# Reshaping an antibody Fv against a DUF1905 protein

The target is a DUF1905 domain-containing protein from Saccharomonospora.

Target sequence: MITEFDARLWVWDPERRDSWMFATLPEDLAEDIRALAGPRRGFGSSRVRVGIGATRWSTSVFPDRTRGYLLPVKRAVRRAEGLRPGDVATVSLELLEL

Starting Fv, numbered sequentially along each chain: VH: QVQLQQSGADLVRPGASVKLSCTASGFTITSDYIHWVKQRPEQGLEWIGRIDPKYNRPKYAPKFQDKATLTADTSSNTAYLQLSSLTSEDTAVYYCGRFGDEDSWGQGTTLTVSS VL: DIVMTQSQKLMSTSVGDRVSITCKASQIVIQLVAWYQQKPGQSPKPLIYLANNRFTGVPDRFTGSGSGTDFTLTINNVQSDDLADYFCLQEYNPLLTFGAGTKLELK

Predicted complex (target, then binder):
Amino acid sequence: MITEFDARLWVWDPERRDSWMFATLPEDLAEDIRALAGPRRGFGSSRVRVGIGATRWSTSVFPDRTRGYLLPVKRAVRRAEGLRPGDVATVSLELLEL
Amino acid sequence: QVQLQQSGADLVRPGASVKLSCTASGFTITSDYIHWVKQRPEQGLEWIGRIDPKYNRPKYAPKFQDKATLTADTSSNTAYLQLSSLTSEDTAVYYCGRFGDEDSWGQGTTLTVSS
Amino acid sequence: DIVMTQSQKLMSTSVGDRVSITCKASQIVIQLVAWYQQKPGQSPKPLIYLANNRFTGVPDRFTGSGSGTDFTLTINNVQSDDLADYFCLQEYNPLLTFGAGTKLELK
Repeated sequence: MITEFDARLWVWDPERRDSWMFATLPEDLAEDIRALAGPRRGFGSSRVRVGIGATRWSTSVFPDRTRGYLLPVKRAVRRAEGLRPGDVATVSLELLEL
Repeated sequence: QVQLQQSGADLVRPGASVKLSCTASGFTITSDYIHWVKQRPEQGLEWIGRIDPKYNRPKYAPKFQDKATLTADTSSNTAYLQLSSLTSEDTAVYYCGRFGDEDSWGQGTTLTVSS
Repeated sequence: DIVMTQSQKLMSTSVGDRVSITCKASQIVIQLVAWYQQKPGQSPKPLIYLANNRFTGVPDRFTGSGSGTDFTLTINNVQSDDLADYFCLQEYNPLLTFGAGTKLELK
């Protein structure tokens, strides 16, 4: 499954500029990922290939009870693409473990 | 090549103060937080605190709030840990480092507090 | 403060075995957990970030798992070079805390 969406970027600890940055997946995409991963993926994480701008990398998306599915954005990607908390990014995402 | 070079081993008397240094190369310390970790002999790791060198703003674990002072000098690309009122409990290896996805550690500084 | 409990202080193993090292958080930390390896006389080496992502250069026989409060570092096909201390770290709270460590040694 390959999809594209816009997401607002946010940091885990807003008082720390180097805290983990996340994009929250749209809820309909989160539901699709859960359905495609099946019951044995109930530990939550799914492997993905991600693109923002010119940068591509692999990581895992994982569930959070209050925020849905979270996509971590690495420090190197933040610098390469000039991403700041509050920015809206266009994210391409490919599910790898299906 | 990213490197955190720490000051050499130190032997000090109880009641004294010491200032340990951590000099970065391959990155500018204002681009990241610098963390400090204590490890007593044959024991685990204790987080002391971190400094935001861009704003010279530290945060400390409660245990170290009255023991440690974290500072940074951006002109020398160096972070510092000052320890005061030294006791034998301060005998340890002290690491500086970065956490998160650009995790890196200095080589450690051995501090011995002995009368 | 968030307490990270590594209930296994010492584990004995053999080359080729599969070993699981556990870490339990005193509250939910979702996946904001890292794992470190430390050999005698060396600084800690990062292995895993965000519970299940390997740092560059870490062999794929090291895997991390877990979410919420219960986390596991699994070493498949243990090598003699893997004999070390292993620590978990939570990054959920800005007041960072480590587990007390698990020593892995040969039987």

The structures here are computed, and every binding outcome is inferred from them rather than measured.

## 1. VL p.Leu32Ile

VL Leu32, in CDR-L1, rests against target Trp12 and Trp20. What happens with its isomer, isoleucine? The mutation is predicted to be tolerated. Ile32 keeps only Trp12, and the starting design remains the running best.

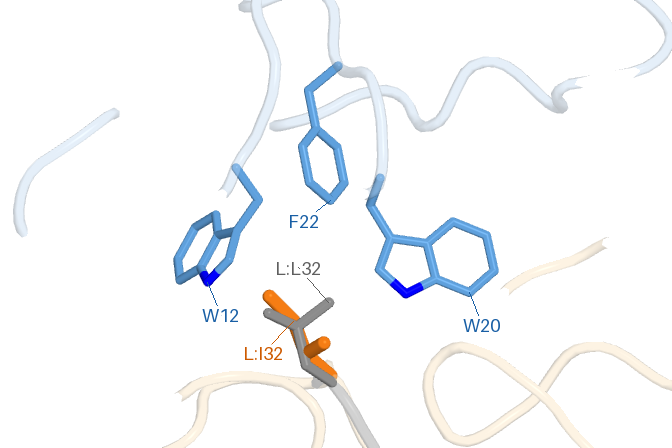
VL p.Leu32Ile beside target Trp12, Trp20 and Phe22, with the old side chain gray, the new one orange and the target's residues blue. The close-ups each come from a single predicted structure, whose polar contacts are dashed; the text counts only contacts that most of the models share.

## 2. VL p.Asn53Asp

In CDR-L2, VL Asn53 hydrogen-bonds to target Arg47 and Thr59. Does a negative charge belong here? The mutation is predicted to be advantageous and enters the running best. Asp53 keeps the Thr59 bond and forms a salt bridge with Arg47, the likely source of the gain.

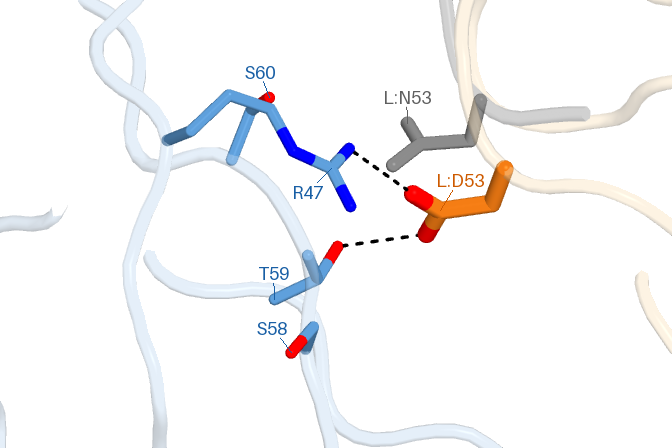
VL p.Asn53Asp with target Arg47, Ser58, Thr59 and Ser60.

## 3. VL p.Tyr49Phe and p.Leu50Pro

Framework VL Tyr49 and CDR-L2 Leu50 both meet target Trp20, and Leu50 also reaches target Pro72. How do phenylalanine and proline fare? The pair is predicted to be severely damaging, leaving no reliable binding pose. Proline may distort the loop, but the two effects cannot be separated.

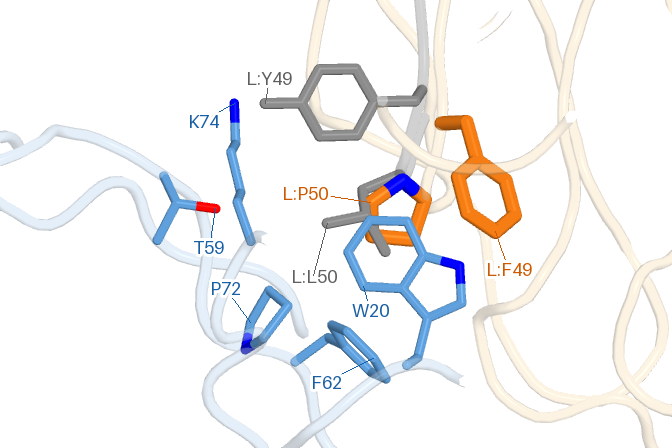
VL p.Tyr49Phe and p.Leu50Pro near target Trp20, Phe62 and Pro72.

## 4. VH p.Tyr55Phe

VH Tyr55, in CDR-H2, only grazes target Arg17. Does its hydroxyl matter? Removing it is predicted to be tolerated, without improving on the running best. Phe55 makes no lasting target contact, suggesting a peripheral position.

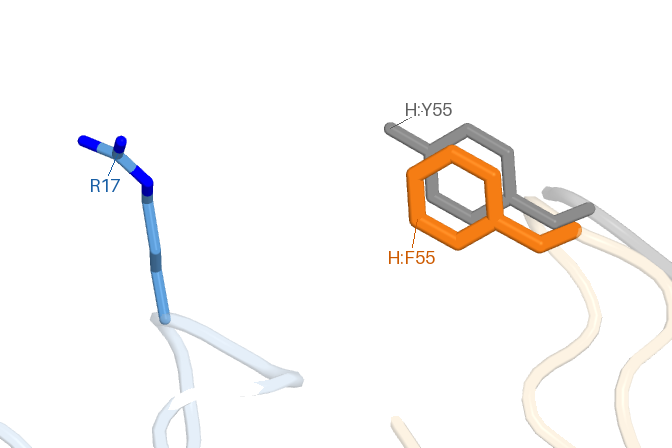
VH p.Tyr55Phe with target Arg17.

## 5. VH p.Asp32Tyr with VL p.Ile30Arg, p.Leu50Ile and p.Tyr92Phe

VH Asp32 pairs with target Arg75 while lying near like-charged Asp18. VL Ile30, Leu50 and Tyr92 contact the target's aromatic patch of Trp12, Trp20 and Phe62. What if all four change? The variant is predicted to be highly damaging and cannot be placed with confidence. Arginine may suit that oily patch poorly, though no mutation is isolated.

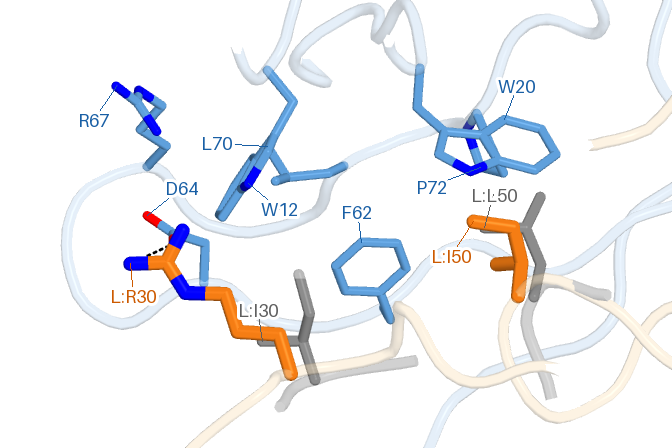
VL p.Ile30Arg and p.Leu50Ile near target Trp12, Trp20, Phe62 and Pro72.

## 6. VH p.Ser31His and p.Phe99Ile

VH Ser31 in CDR-H1 brushes target Arg17, and VH Phe99 in CDR-H3 has a backbone hydrogen bond with target Arg75. Are these side chains replaceable? Both changes together are predicted to be tolerated, and the running best stands. His31 still skims Arg17, while Ile99 lacks the bond and just reaches target Arg16.

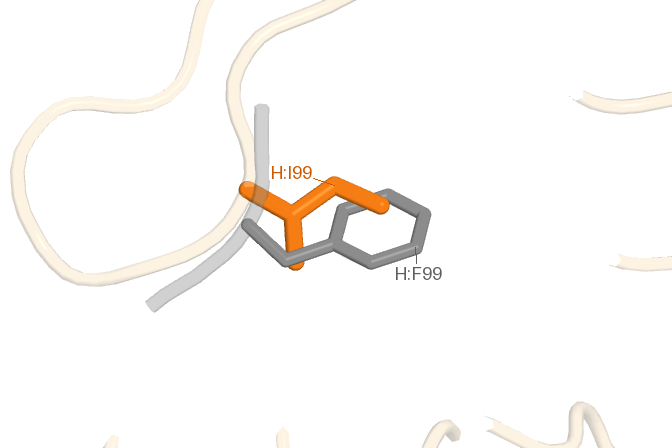
The site of VH p.Phe99Ile, with no target residue close enough to be drawn.

## 7. VH p.Phe99Trp

What about a larger ring at VH Phe99, whose backbone bonds to target Arg75? Tryptophan is predicted to be damaging. That bond survives, but VH Asp101 loses its salt bridge to Arg75, perhaps because the extra bulk shifts CDR-H3.

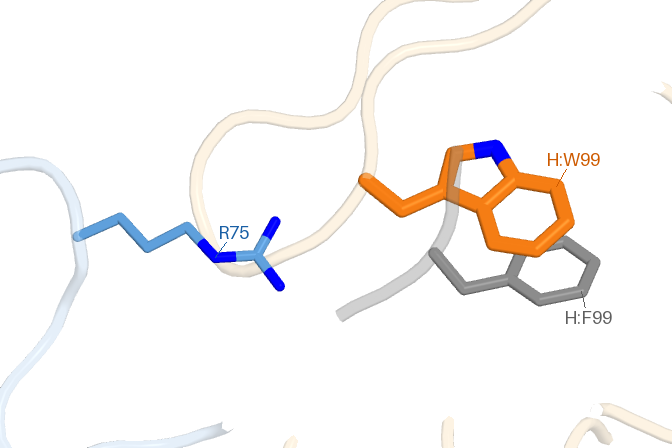
VH p.Phe99Trp with target Arg75.

## 8. VH p.Asp52Ser with VL p.Ile30Pro, p.Asp53Lys and p.Tyr92Trp

VH Asp52 and VL Asp53 form salt bridges with target Arg17 and Arg47, respectively. VL Ile30 and Tyr92 lean on target Trp12, with Ile30 also on Phe62. How does this set perform? It is predicted to be severely damaging, with no dependable pose. Removing both acids and facing Arg47 with lysine are plausible causes, but the blame may be shared.

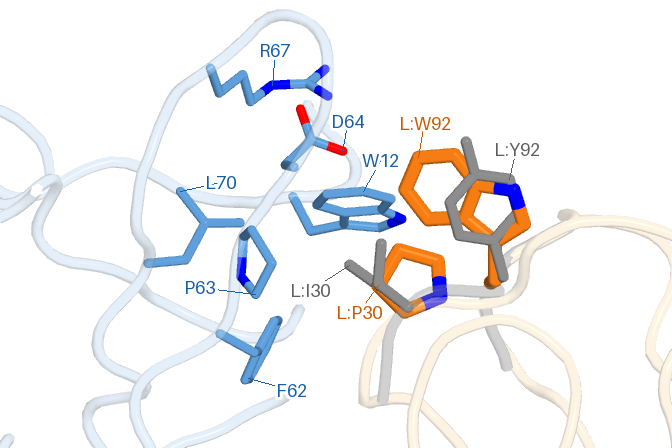
VL p.Tyr92Trp and p.Ile30Pro, overlaid on the earlier design's pose, near target Trp12 and Phe62.

## 9. VH p.Ser31Arg with VL p.Ile30Val, p.Leu32Thr and p.Tyr49Trp

VH Ser31 sits at the edge of target Arg17, while VL Ile30, Leu32 and Tyr49 line the target's aromatic patch. What follows from resizing them? The combination is predicted to be very damaging, and its placement becomes uncertain. Smaller CDR-L1 side chains may cover the rings poorly, and VH Arg31 may repel Arg17, but neither idea is tested alone.

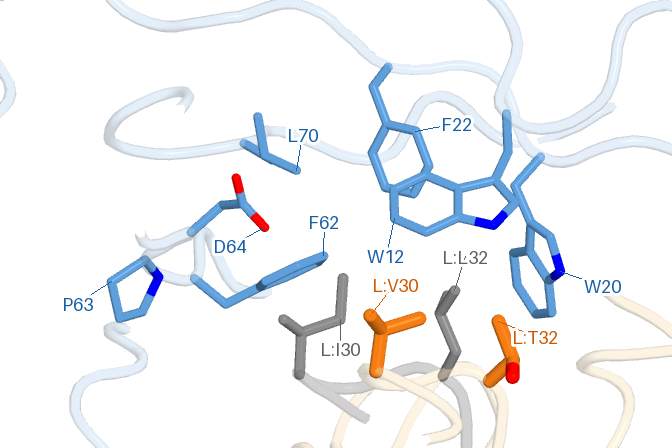
VL p.Ile30Val and p.Leu32Thr near target Trp12, Trp20, Phe22 and Phe62.

## 10. VH p.Arg50Asp, p.Asp52Phe, p.Asp101Asn and p.Glu102Ala

VH Arg50 lightly meets target Glu15, and VH Asp52 pairs with target Arg17. VH Asp101 and Glu102 both bridge to target Arg75, and Glu102 also to Arg79. What does rearranging these charges do? It is predicted to be severely damaging, and no trustworthy complex emerges. Removing the acids that face the target's arginines is a likely contributor.

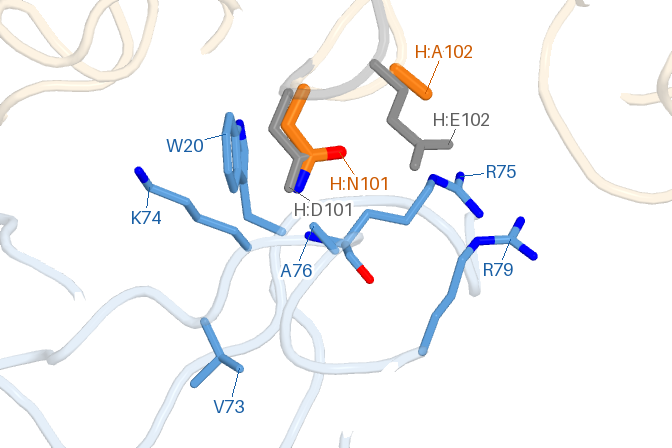
VH p.Asp101Asn and p.Glu102Ala near target Trp20, Lys74, Arg75 and Arg79.

## 11. VL p.Tyr92Met

VL Tyr92, in CDR-L3, lies against target Trp12 and makes a backbone hydrogen bond with it. Must this residue be aromatic? Methionine is predicted to be tolerated but does not displace the running best. It still covers Trp12, and its backbone bond moves to target Arg16, so a flexible hydrophobic chain appears sufficient.

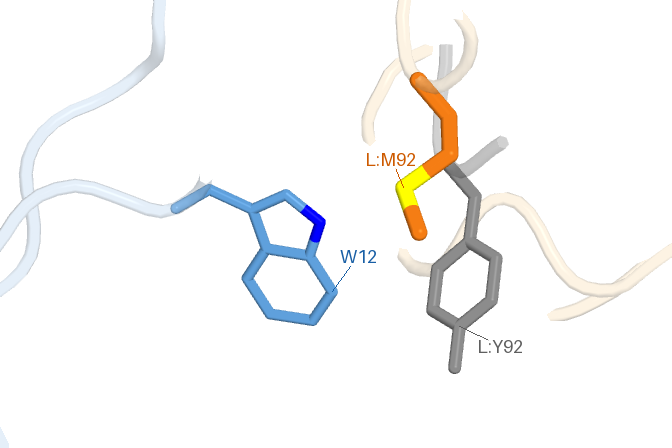
VL p.Tyr92Met with target Trp12.

## 12. VH p.Tyr33Val and p.Arg57Lys

VH Tyr33 hydrogen-bonds to the backbone of target Glu15 and contacts Arg16, whereas VH Arg57 has no steady partner. What comes of shortening both? The pair is predicted to be advantageous and becomes part of the running best. Val33 meets target Asp18, while Lys57 still has no partner. VH Arg50 takes over the Glu15 and Arg16 contacts, and VH Asp32 gains a backbone bond with target Arg17. Valine may let this target loop settle differently, though lysine could contribute.

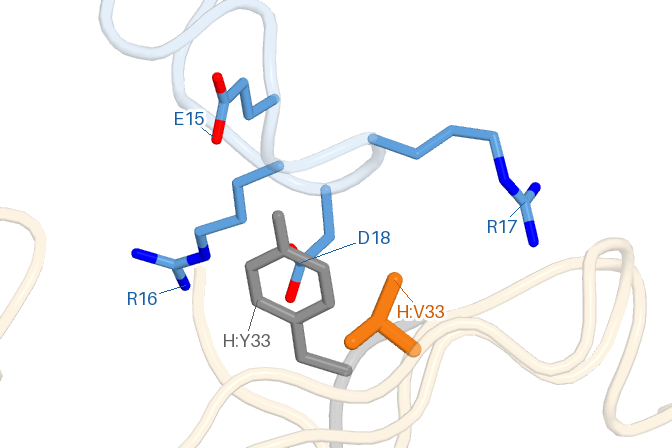
VH p.Tyr33Val with target Glu15, Arg16, Arg17 and Asp18.

## 13. VH p.Asp32Gly

Besides its backbone bond with target Arg17, VH Asp32 attracts target Arg75 and sits near Asp18. What if its side chain goes? Glycine is predicted to be tolerated, leaving the running best unchanged. The backbone bond persists, and losing the salt bridge may be offset by relieving repulsion.

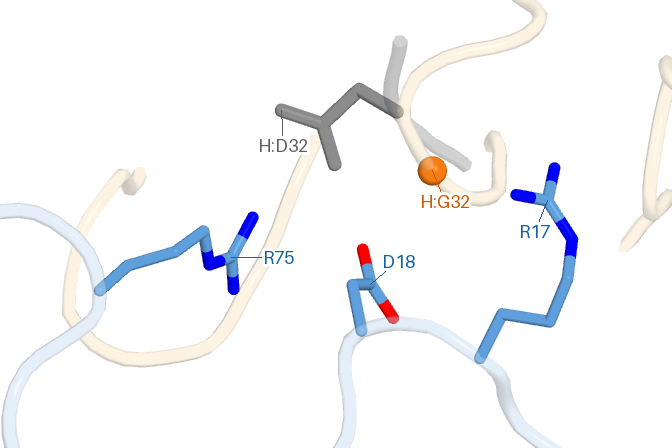
VH p.Asp32Gly with target Arg17, Asp18 and Arg75.

## 14. VH p.Phe99Asp

VH Phe99 now makes only glancing contact with target Arg16, Asp18 and Arg75. Would an acid suit these neighbors? The mutation is predicted to be strongly damaging. Asp99 bridges to Arg16 but lies close to Asp18. Meanwhile VH Asp32 loses its bridge to Arg75, and VH Asp101 its contact with target Trp20. Since isoleucine was accepted and tryptophan was not, this position probably needs a medium-sized hydrophobic residue to support CDR-H3.

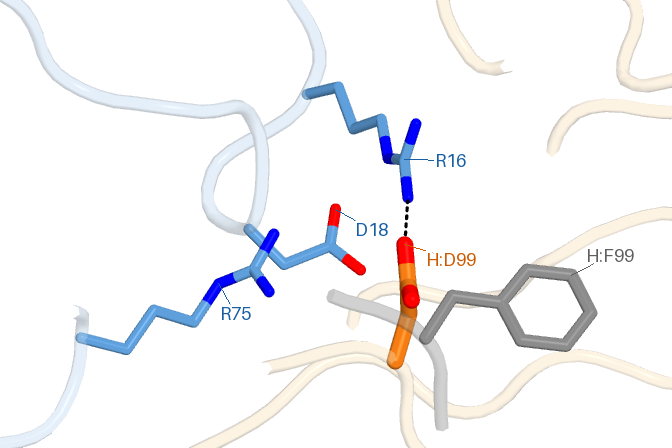
VH p.Phe99Asp with target Arg16, Asp18 and Arg75.

## 15. VH p.Asp52Glu and VL p.Asp53Glu

VH Asp52 pairs with target Arg17, and VL Asp53 with target Arg47. Does length matter when charge is preserved? Lengthening both is predicted to be damaging. VL Glu53 keeps its bridge and adds hydrogen bonds to target Ser60, but VH Glu52 trades its bridge for a bond to the Arg17 backbone. The cost may lie on the VH side, although neither is tried alone.

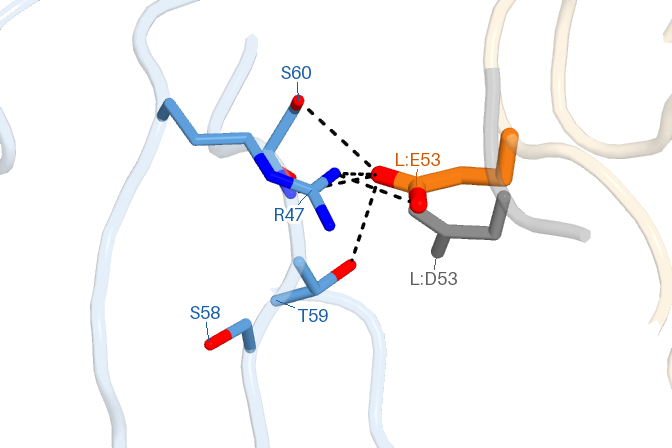
VL p.Asp53Glu with target Arg47, Ser58, Thr59 and Ser60.

## 16. VH p.Ser31Asp, p.Asp32Trp and p.Gly100Leu with VL p.Leu32Phe

VH Ser31 and Gly100 scarcely reach target Arg17 and Trp20, respectively. VH Asp32 lies between target Asp18 and Arg75, and VL Leu32 meets target Trp12, Trp20 and Phe22. Is there room for larger side chains? This variant is predicted to be advantageous and becomes the running best.

VH Asp31 bridges to Arg17, Trp32 lies against Asp18 and Arg75, and Leu100 covers target Asp18, Ser19 and Trp20. VL Phe32 retains all three aromatic partners. Fuller packing and better-placed charge probably help, but the credit belongs to the group.

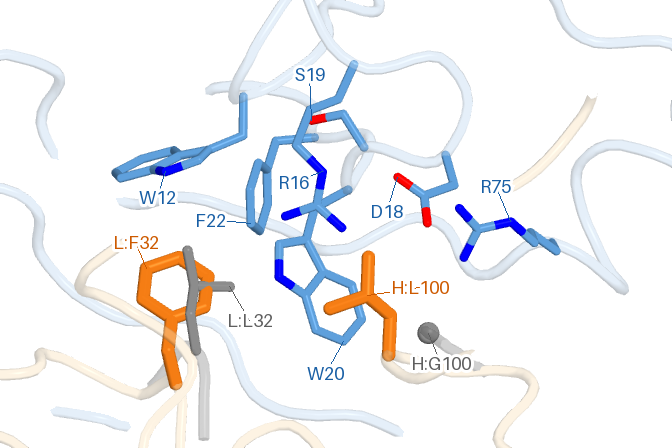
VL p.Leu32Phe and VH p.Gly100Leu with target Trp12, Asp18, Ser19, Trp20 and Phe22.

## 17. VH p.Trp32Asp and p.Asp101Glu

VH Trp32 contacts target Asp18 and Arg75, while VH Asp101 bridges to Arg75 and touches target Trp20 and Lys74. What if position 32 reverts and 101 lengthens? The pair is predicted to be damaging, so the running best holds. Asp32 regains Arg75, but Glu101 shifts its bridge to target Arg78, and VH Asp31 loses target Arg17. Lost tryptophan packing or the redirected acid could be responsible.

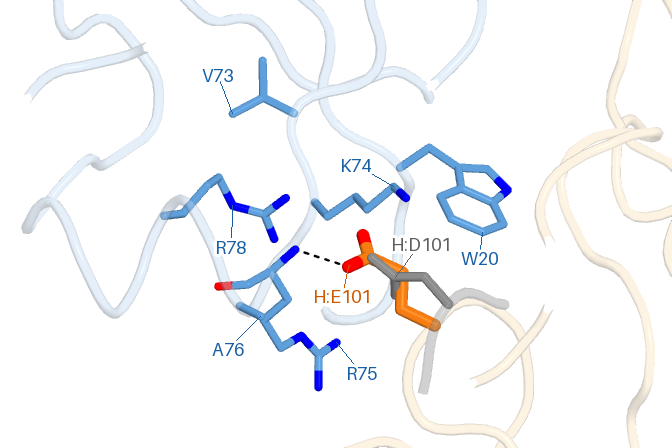
VH p.Asp101Glu with target Trp20, Lys74, Arg75 and Arg78.

## What this target wants

The overall best is variant 16, predicted to bind far better than the start. It carries VH p.Ser31Asp, p.Asp32Trp, p.Tyr33Val, p.Arg57Lys and p.Gly100Leu, plus VL p.Leu32Phe and p.Asn53Asp.

Final sequence: VH: QVQLQQSGADLVRPGASVKLSCTASGFTITDWVIHWVKQRPEQGLEWIGRIDPKYNKPKYAPKFQDKATLTADTSSNTAYLQLSSLTSEDTAVYYCGRFLDEDSWGQGTTLTVSS VL: DIVMTQSQKLMSTSVGDRVSITCKASQIVIQFVAWYQQKPGQSPKPLIYLANDRFTGVPDRFTGSGSGTDFTLTINNVQSDDLADYFCLQEYNPLLTFGAGTKLELK

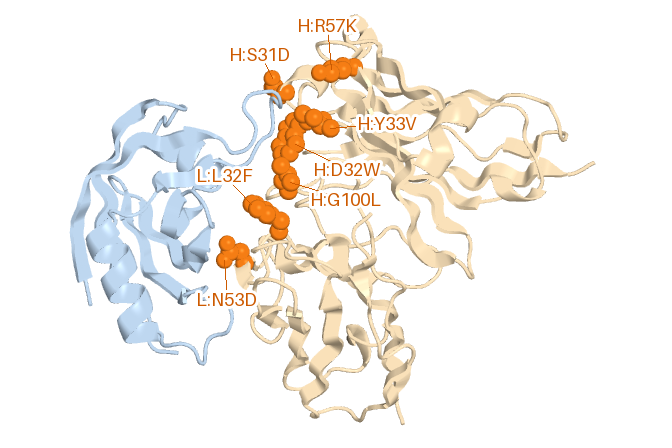
The whole final complex, with the target pale blue, the binder pale orange and side chains that differ from the start as orange spheres.

The predictions favor acids facing the target's arginines: VL Asp53 at Arg47, VH Asp31 at Arg17, and VH Asp101 and Glu102 at Arg75 and Arg79. Only VL Asp53 shows its benefit in isolation.

They also favor hydrophobic cover for target Trp12, Trp20, Phe22 and Phe62, supplied by VL positions 30, 32, 49, 50 and 92 and VH Leu100. Beside target Asp18, the best design places bulky VH Trp32 and compact Val33.

At VH 99, the predictions favor phenylalanine or isoleucine and argue against tryptophan and aspartate. With less certainty, because these changes came in groups, they discourage prolines in the VL contact loops, positive charges facing target arginines, and removing or lengthening the bridging acids.